The target is a DUF6916 domain-containing protein from Skermanella stibiiresistens.

Target sequence: MGVMMICEVVEIDYFQKQIGNIFMAQIGMEQVELRLIRIKEEVRGPRSTRTPFTLTFANPRDDERLERGRYDLVSEEGRKFQEVNLAPQAVRGQIQTYVAFFR

Starting antibody Fv, with heavy (HC) and light (LC) chains each numbered sequentially: VH: QVQLVQSGAEVKKPGSSVKVSCKASGGTVFTYIISWVRQAPGQGLEWMGGIISFLEETNYAQKFQGRVTITADESTSTAYMELSSLRSEDTAVYYCARGDVLVKYLFLDVWGKGTTVTVSS VL: QSVLTQPPSVSAAPGQKVTISCSGSSSINGDSSVSWYQQLPGTAPKLLIYDNNKRASGIPDRFSGSKSGTSATLGITGLQTGDEADYYCGTSEGGVLDDLVFGGGTKLTVL

Co-folded model of the target and the binder:
Amino acid sequence: MGVMMICEVVEIDYFQKQIGNIFMAQIGMEQVELRLIRIKEEVRGPRSTRTPFTLTFANPRDDERLERGRYDLVSEEGRKFQEVNLAPQAVRGQIQTYVAFFR
Amino acid sequence: QVQLVQSGAEVKKPGSSVKVSCKASGGTVFTYIISWVRQAPGQGLEWMGGIISFLEETNYAQKFQGRVTITADESTSTAYMELSSLRSEDTAVYYCARGDVLVKYLFLDVWGKGTTVTVSS
Amino acid sequence: QSVLTQPPSVSAAPGQKVTISCSGSSSINGDSSVSWYQQLPGTAPKLLIYDNNKRASGIPDRFSGSKSGTSATLGITGLQTGDEADYYCGTSEGGVLDDLVFGGGTKLTVL
């Protein structure tokens, strides 16, 4: 029943409207602010049904760091995204960023 | 306190190119949006384009597509704007200015003093 | 390339209030952010107002901004002779690396 939720279509167009907005990553009872700063379309593989894309998030607060893992995200509009893989990138200029890949 | 220090005035002939530098003092261009804005004599401000160095991303105003190239050198904290195929209409003061990559909207909170480029035969 | 309209000039006496308008039905809307810049004679522009109504650091509270519909307004109260300058509105619609569109500018003369 819920197994197909991880295959839910997530439209790149939604995120394009959200560039610059805050997404809240849920960590138990706590939340970490992530600002969407980049969307990149990736090369579609021959078996892909859609163009994959990568989201880049920046943490505007210097005191909160996420480990690599899966997180539930909530947009400013309240839209929920379950089990989003966030991969922390090397800190550059005191900015921590995270990448999420959508197939 | 961040300051943007620009290269000196230039006199160029039509058909040539100019490259203006913009060095961040007291910070780095790496984590900023650096925009280039020009102002012809007696005219208003005209946004030309900008760069975010750590994303390796540039955007150019449609009017300047194909003639402008904006780059940044992280090691020297310097951004560059190169304008090719110069015409007399390109005579202007060229400003670099800083925006914040961590906010949604572009606004320019620190400005260089400007570089005068004169294009004449 | 700019679709933002500003009056070419405005004037008022020292101590008075002035407003400078900025309008553009395609450039000012609910999704855009307006900023205002002061350019004193012979100098680079300086940010006054960002995000429609927020003052930049060090800007006195006699400068104010607002946005309504497709129009934005810069207000200056307690005019001083040092306020004589060109004033520009700029708009941004957001994005990873957005365009910034400037109005044509308004020359403020203080008597």

Every structure and effect reported here comes from a computational prediction of the interface, not from measurement.

## Mutant 1: HC 55

HC L55->W enlarges a CDR-H2 leucine that rests against target R38. Computed binding goes down relative to the starting design. The mutant cannot be placed reliably on the target, so its contacts are unknown, although the indole may be too bulky for this site.

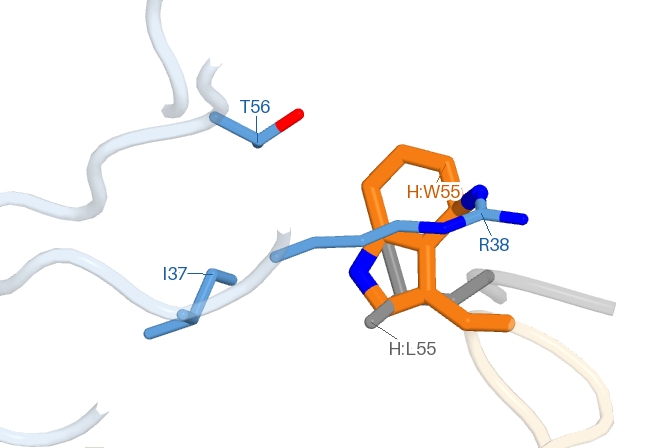
HC L55->W is shown with the old side chain in gray, the new one in orange, and target I37, R38 and T56 in blue. In every panel, a dashed line is a polar contact in that particular model; a bond that most other predictions lack is treated as absent in the text.

## Mutant 2: HC 54, 55 and 102

HC F54->Y/L55->F/L102->F alters three hydrophobic residues. HC F54 touches target I37, I95 and T97, and HC L55 meets target R38. In CDR-H3, HC L102 lies against target P60 and I95 while its backbone hydrogen-bonds to target R35. The mutant scores below the starting design. No dependable complex emerges, and added bulk at any of the three sites could be responsible.

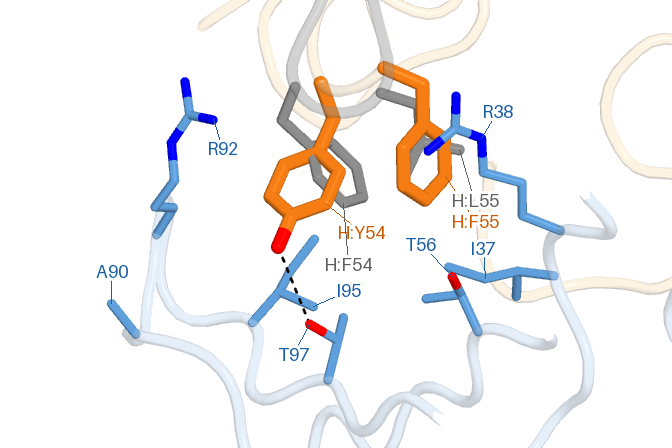
HC F54->Y/L55->F appears with target I37, R38, I95 and T97.

## Mutant 3: HC 57

HC E57->M replaces a CDR-H2 glutamate that forms a salt bridge with target R38. The edit is computed to be unfavorable. Its geometry is uncertain, but methionine has similar length and no charge, which points to the lost ion pair as the cause.

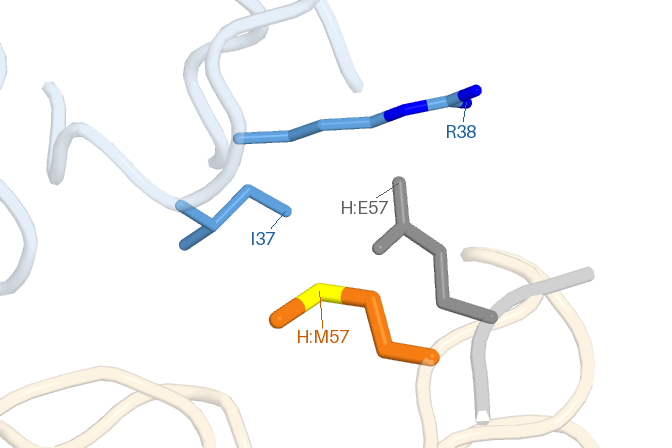
HC E57->M is drawn beside target I37 and R38.

## Mutant 4: HC 30 and LC 95

HC F30->Q and LC G95->S change peripheral residues: the phenylalanine grazes target R92 and G93, and the glycine grazes target I19. The pair is predicted to be tolerated, with no clear gain, so the starting design remains the current lead. HC Q30 makes no lasting contact and LC S95 still only brushes target I19, suggesting that little is at stake in these contacts.

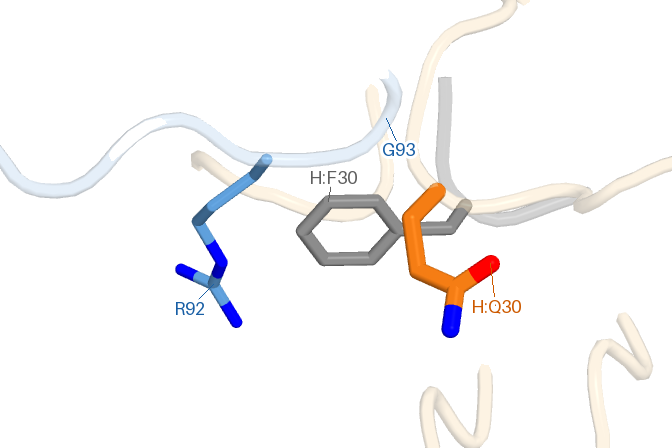
HC F30->Q is shown near target R92 and G93.

## Mutant 5: HC 30, 31 and 104

HC F30->N/T31->S/K104->I changes the same phenylalanine, a CDR-H1 threonine lying on target I95, and a CDR-H3 lysine lying on target G20. The result is a predicted loss. Without a trustworthy model of the complex, the effects of losing a ring, a methyl group and a charge cannot be separated.

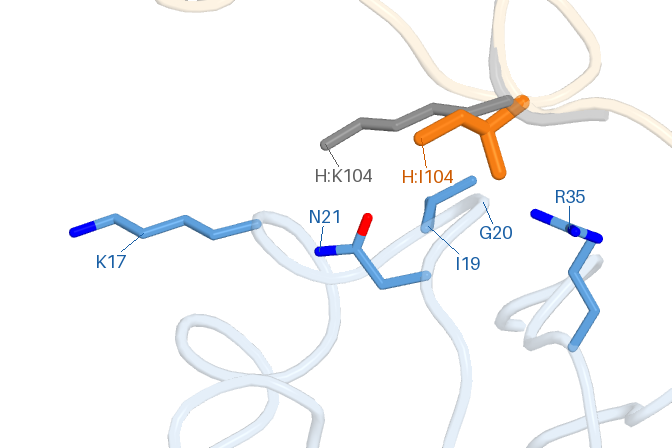
HC K104->I is overlaid on the earlier design's pose, near target I19, G20 and N21.

## Mutant 6: HC 31 and 54, LC 94

HC T31->D/F54->L is combined with LC G94->S. The threonine contacts target I95, the phenylalanine spans target I37, I95 and T97, and the glycine has no stable partner. Computed binding goes up, and all three edits pass into the current lead.

HC D31 touches target G93 and I95 and hydrogen-bonds to the backbone of target Q94. HC L54 retains target I95 and T97, the HC L55 backbone gains a hydrogen bond to target R38, and LC S94 makes no persistent contact. A carboxylate is a good acceptor for a loop's exposed amides, which may explain the gain, although no edit is isolated.

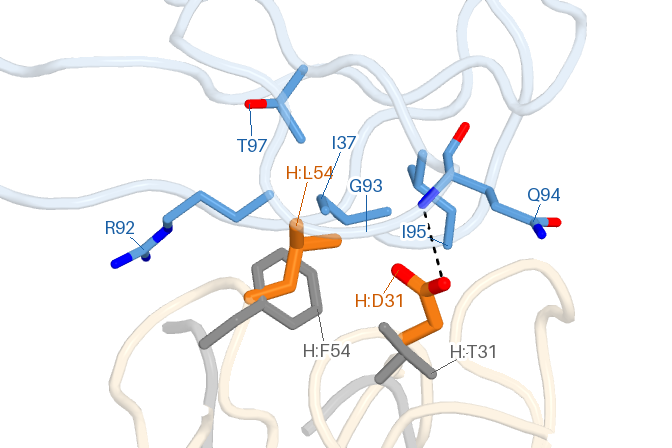
HC T31->D/F54->L appears with target I37, G93, Q94, I95 and T97.

## Mutant 7: HC 31 and 57, LC 94

HC D31->T/E57->T with LC S94->G reverses two recent edits and replaces the glutamate paired with target R38. The aspartate holds the backbone of target Q94, whereas the serine has no regular contact. The mutant scores far below the current lead. Its placement is unresolved, but removing both acidic anchors is a plausible cause.

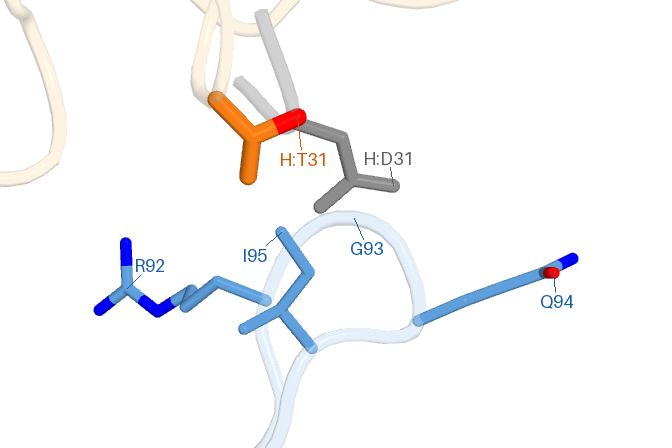
HC D31->T is drawn with target R92, G93, Q94 and I95.

## Mutant 8: HC 57

HC E57->D removes one methylene from the side chain that lies against target R38 and pairs with its charge. The predicted gain is large, and this mutant becomes the current lead.

HC D57 preserves both interactions. Elsewhere, new packing joins HC E74 to target R92, HC V101 to target I37 and HC L102 to target N59, while HC L54 leaves target T97. The shorter acid probably lets the antibody settle more closely without giving up the salt bridge.

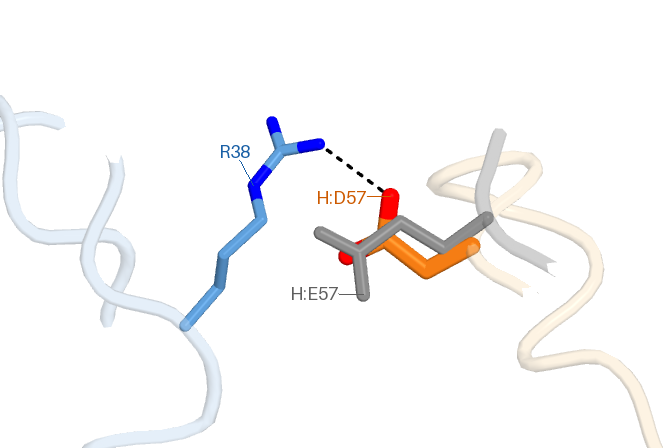
HC E57->D is shown beside target R38.

## Mutant 9: HC 55

HC L55->W is now made in a background where the leucine contacts both target I37 and R38. Computed binding goes down sharply. No reliable arrangement is found, and the indole may disturb the seating of CDR-H2 on this target strand.

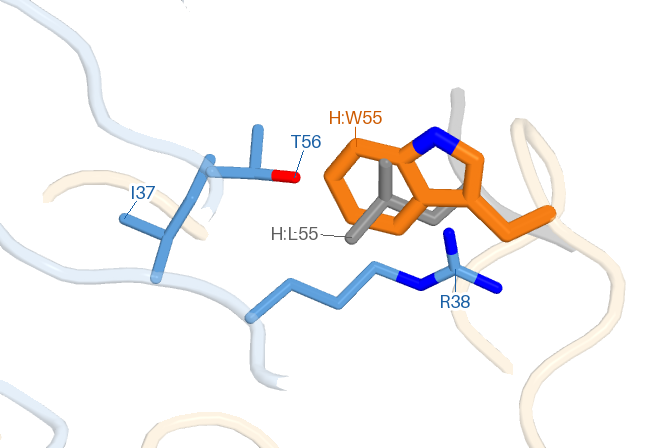
HC L55->W appears with target I37, R38 and T56.

## Mutant 10: HC 55 and 57, LC 95

HC L55->Y/D57->Y with LC G95->L replaces the leucine on target I37 and R38, the aspartate paired with target R38, and a glycine skimming target I19. The combination is predicted to be severely damaging. The new contacts cannot be assigned, but lost charge and aromatic crowding around the target arginine are likely contributors.

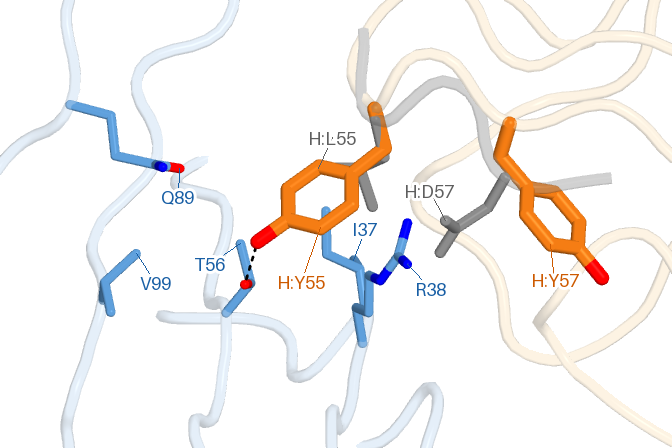
HC L55->Y/D57->Y is drawn with target I37, R38, T56, Q89 and V99.

## Mutant 11: HC 31, LC 94 and 96

HC D31->G accompanies LC S94->T/V96->Y. In the current lead, HC D31 engages target G93 and Q94, LC S94 now hydrogen-bonds to the backbone of target I19, and LC V96 touches target I37. A large predicted loss follows.

HC G31 only skims target I95 and LC T94 has no stable contact, although LC Y96 still reaches target I37. HC E74 loses its packing against target R92, as does HC L102 against target A58 and N59. Losing the hydrogen bonds to both target loops may loosen the whole interface.

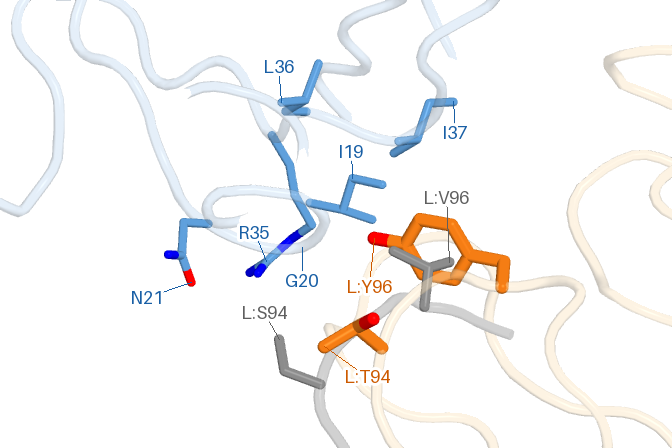
LC S94->T/V96->Y is shown near target I19, G20, R35 and I37.

## Mutant 12: LC 30

LC G30->D adds an acid at a CDR-L1 position with no consistent target contact. Computed binding is essentially unchanged, and the edit is not carried forward. The aspartate also finds no partner, presumably because it lies too far from the target.

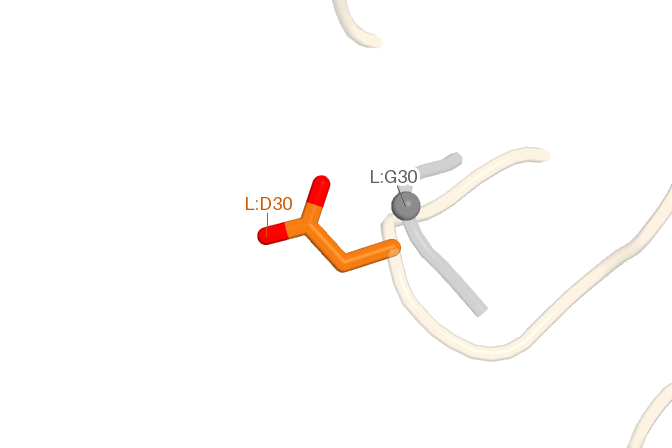
LC G30->D is shown with no target residue near enough to draw.

## Mutant 13: HC 57 and 101, LC 96

HC D57->N/V101->N with LC V96->I changes the salt-bridge partner of target R38 and two valines that contact target I37. The set is computed to be strongly unfavorable and yields no credible bound structure. Asparagine lacks the charge of aspartate and is a polar neighbor for an isoleucine, so either HC edit could contribute.

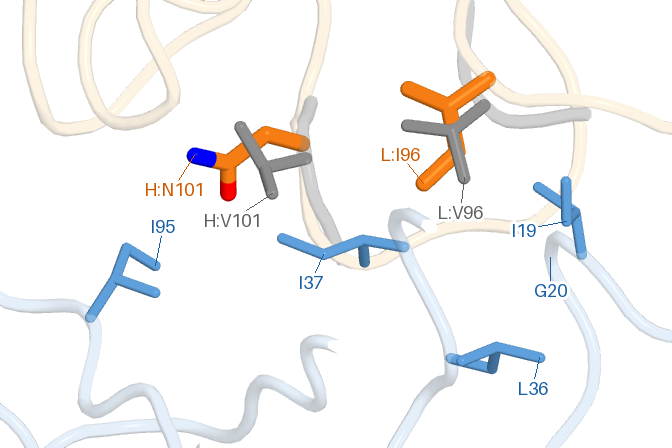
HC V101->N and LC V96->I are overlaid on the earlier design's pose, with target I19, I37 and I95.

## Mutant 14: HC 30, 57 and 104

HC F30->H/D57->S/K104->R alters the phenylalanine now resting on target R92, the aspartate paired with target R38, and the lysine that touches target G20 and hydrogen-bonds to target N21. The mutant scores far below the current lead. Its binding mode is uncertain, but the result matches every other removal of the acid at HC 57.

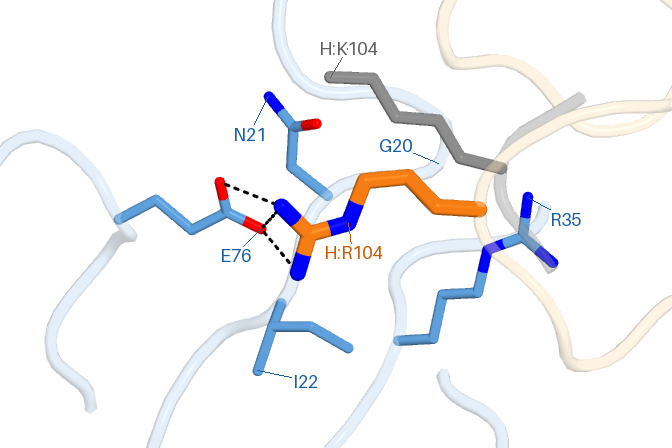
HC K104->R appears with target G20, N21, I22, R35 and E76.

## Mutant 15: HC 31 and 103

HC D31->T/V103->Y replaces the aspartate bonded to the backbone of target Q94 and a CDR-H3 valine that just reaches target R35. Computed binding goes down steeply.

HC T31 touches target G93 and I95 without the hydrogen bond, and HC Y103 remains marginal. Packing is also lost between HC E74 and target R92, HC V101 and target I37, and HC L102 and target A58. The missing bond is a likely cause, though the tyrosine's bulk may share responsibility.

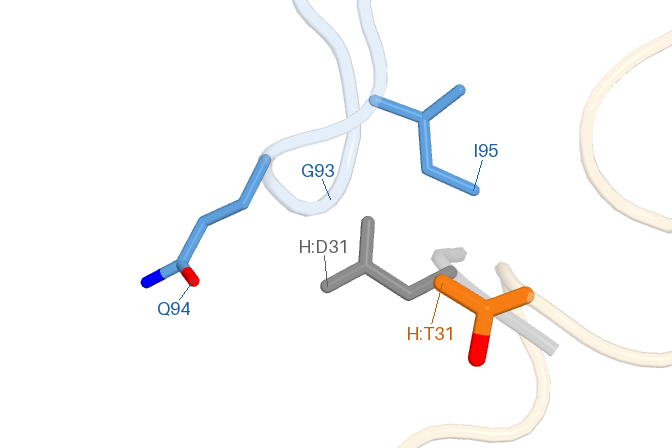
HC D31->T is drawn beside target G93, Q94 and I95.

## Mutant 16: HC 30 and 103

HC F30->L/V103->A shrinks the phenylalanine lying on target R92 and the valine at the edge of target R35. The pair is predicted to be advantageous, and both edits enter the current lead.

HC L30 and A103 keep the contacts of their predecessors, while HC V101 and LC V96 no longer pack against target I37. These contacts do not explain the gain, although smaller side chains might ease the fit of the loops.

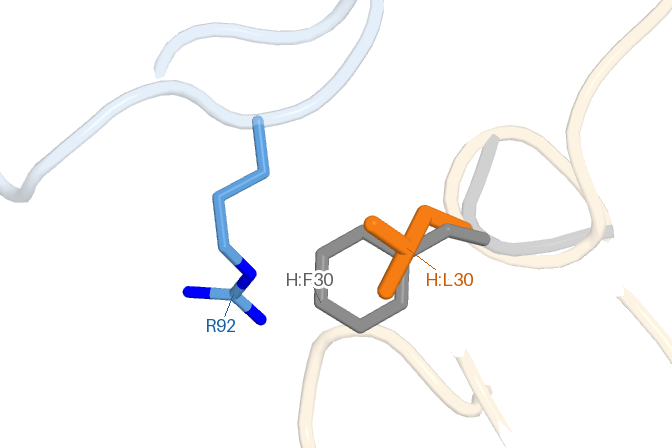
HC F30->L is shown next to target R92.

## Mutant 17: HC 55 and 103

HC L55->W/A103->V changes the leucine that contacts target I37 and R38, with a hydrogen bond from its backbone to the latter, and the alanine that grazes target R35. The predicted loss is large.

HC W55 extends its contacts to target T56 but loses the hydrogen bond, and HC V103 stays peripheral. HC D31 gains target I95 and LC V96 regains target I37, yet HC L54 and V101 leave target I95, and HC L102 leaves target A58. The antibody appears to shift away from its preferred hydrophobic contacts.

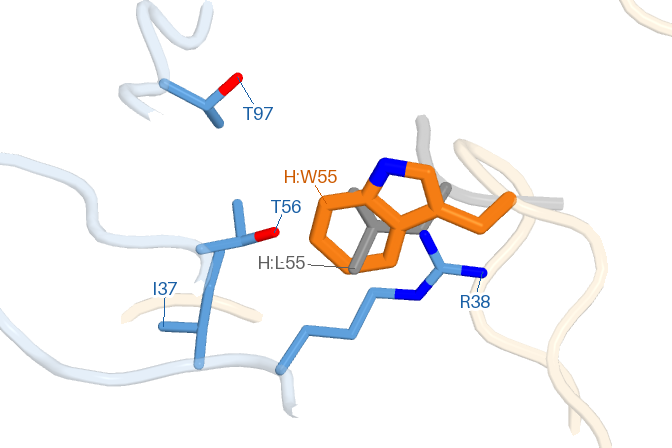
HC L55->W appears with target I37, R38, T56 and T97.

## Mutant 18: HC 55

HC L55->W alone replaces the same leucine on target I37 and R38, leaving HC A103 in place. The mutant scores below the current lead.

The tryptophan again reaches target T56 and forfeits the backbone hydrogen bond. HC D31 gains target I95, but HC L54 loses it, and HC L102 loses target A58 and N59. Extra local contact thus seems to cost fit elsewhere. The milder loss than in mutant 17 suggests that alanine suits HC 103 better than valine, at least alongside this tryptophan.

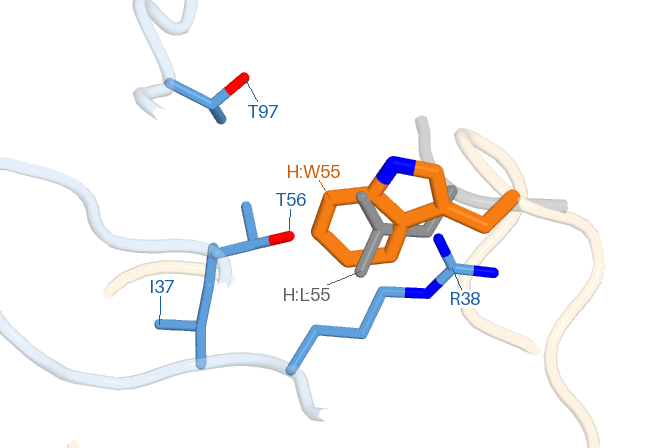
HC L55->W is drawn among target I37, R38, T56 and T97.

## The final design and the target's preferences

The best design is mutant 16, which carries HC F30->L/T31->D/F54->L/E57->D/V103->A and LC G94->S. Its computed binding is far above that of the starting design, and its interface is modelled with confidence.

Final sequence: VH: QVQLVQSGAEVKKPGSSVKVSCKASGGTVLDYIISWVRQAPGQGLEWMGGIISLLEDTNYAQKFQGRVTITADESTSTAYMELSSLRSEDTAVYYCARGDVLAKYLFLDVWGKGTTVTVSS VL: QSVLTQPPSVSAAPGQKVTISCSGSSSINGDSSVSWYQQLPGTAPKLLIYDNNKRASGIPDRFSGSKSGTSATLGITGLQTGDEADYYCGTSESGVLDDLVFGGGTKLTVL

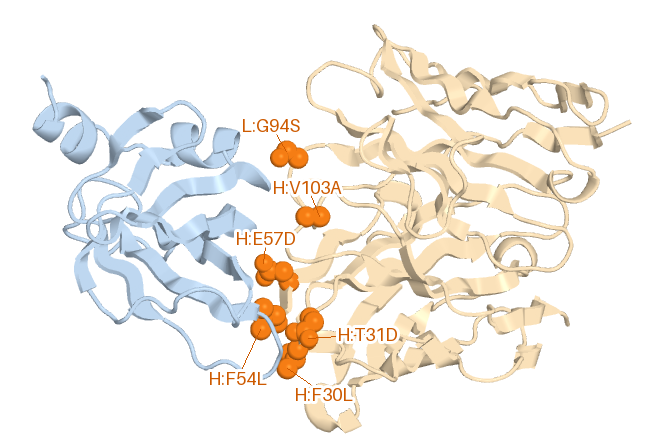
The final complex is shown with the target in pale blue, the binder in pale orange, and side chains that differ from the start as orange spheres.

The predictions favor acidic anchors around a compact aliphatic center. The clearest preference is for an acid at HC 57 facing target R38, with aspartate well ahead of glutamate. HC D31 hydrogen-bonds to the backbone of target Q94, and every mutant that removes it is computed to be much worse, though always with other edits. Framework HC E74, never varied, pairs with target R92.

Leucines at HC 30, 54, 55 and 102, with HC V101, cover target R92, I95, I37, R38 and A58 to P60. Polar contacts from HC K104 to target N21 and from LC S94 to the backbone of target I19 complete the modelled interface, although neither position is tested alone. A small residue appears preferable at HC 103.

The predictions argue against neutralizing HC 57, giving up the HC 31 hydrogen bond, or placing an aromatic residue, especially tryptophan, at HC 55. At several positions on this target, they favor a shorter side chain that keeps the key interaction over a larger one.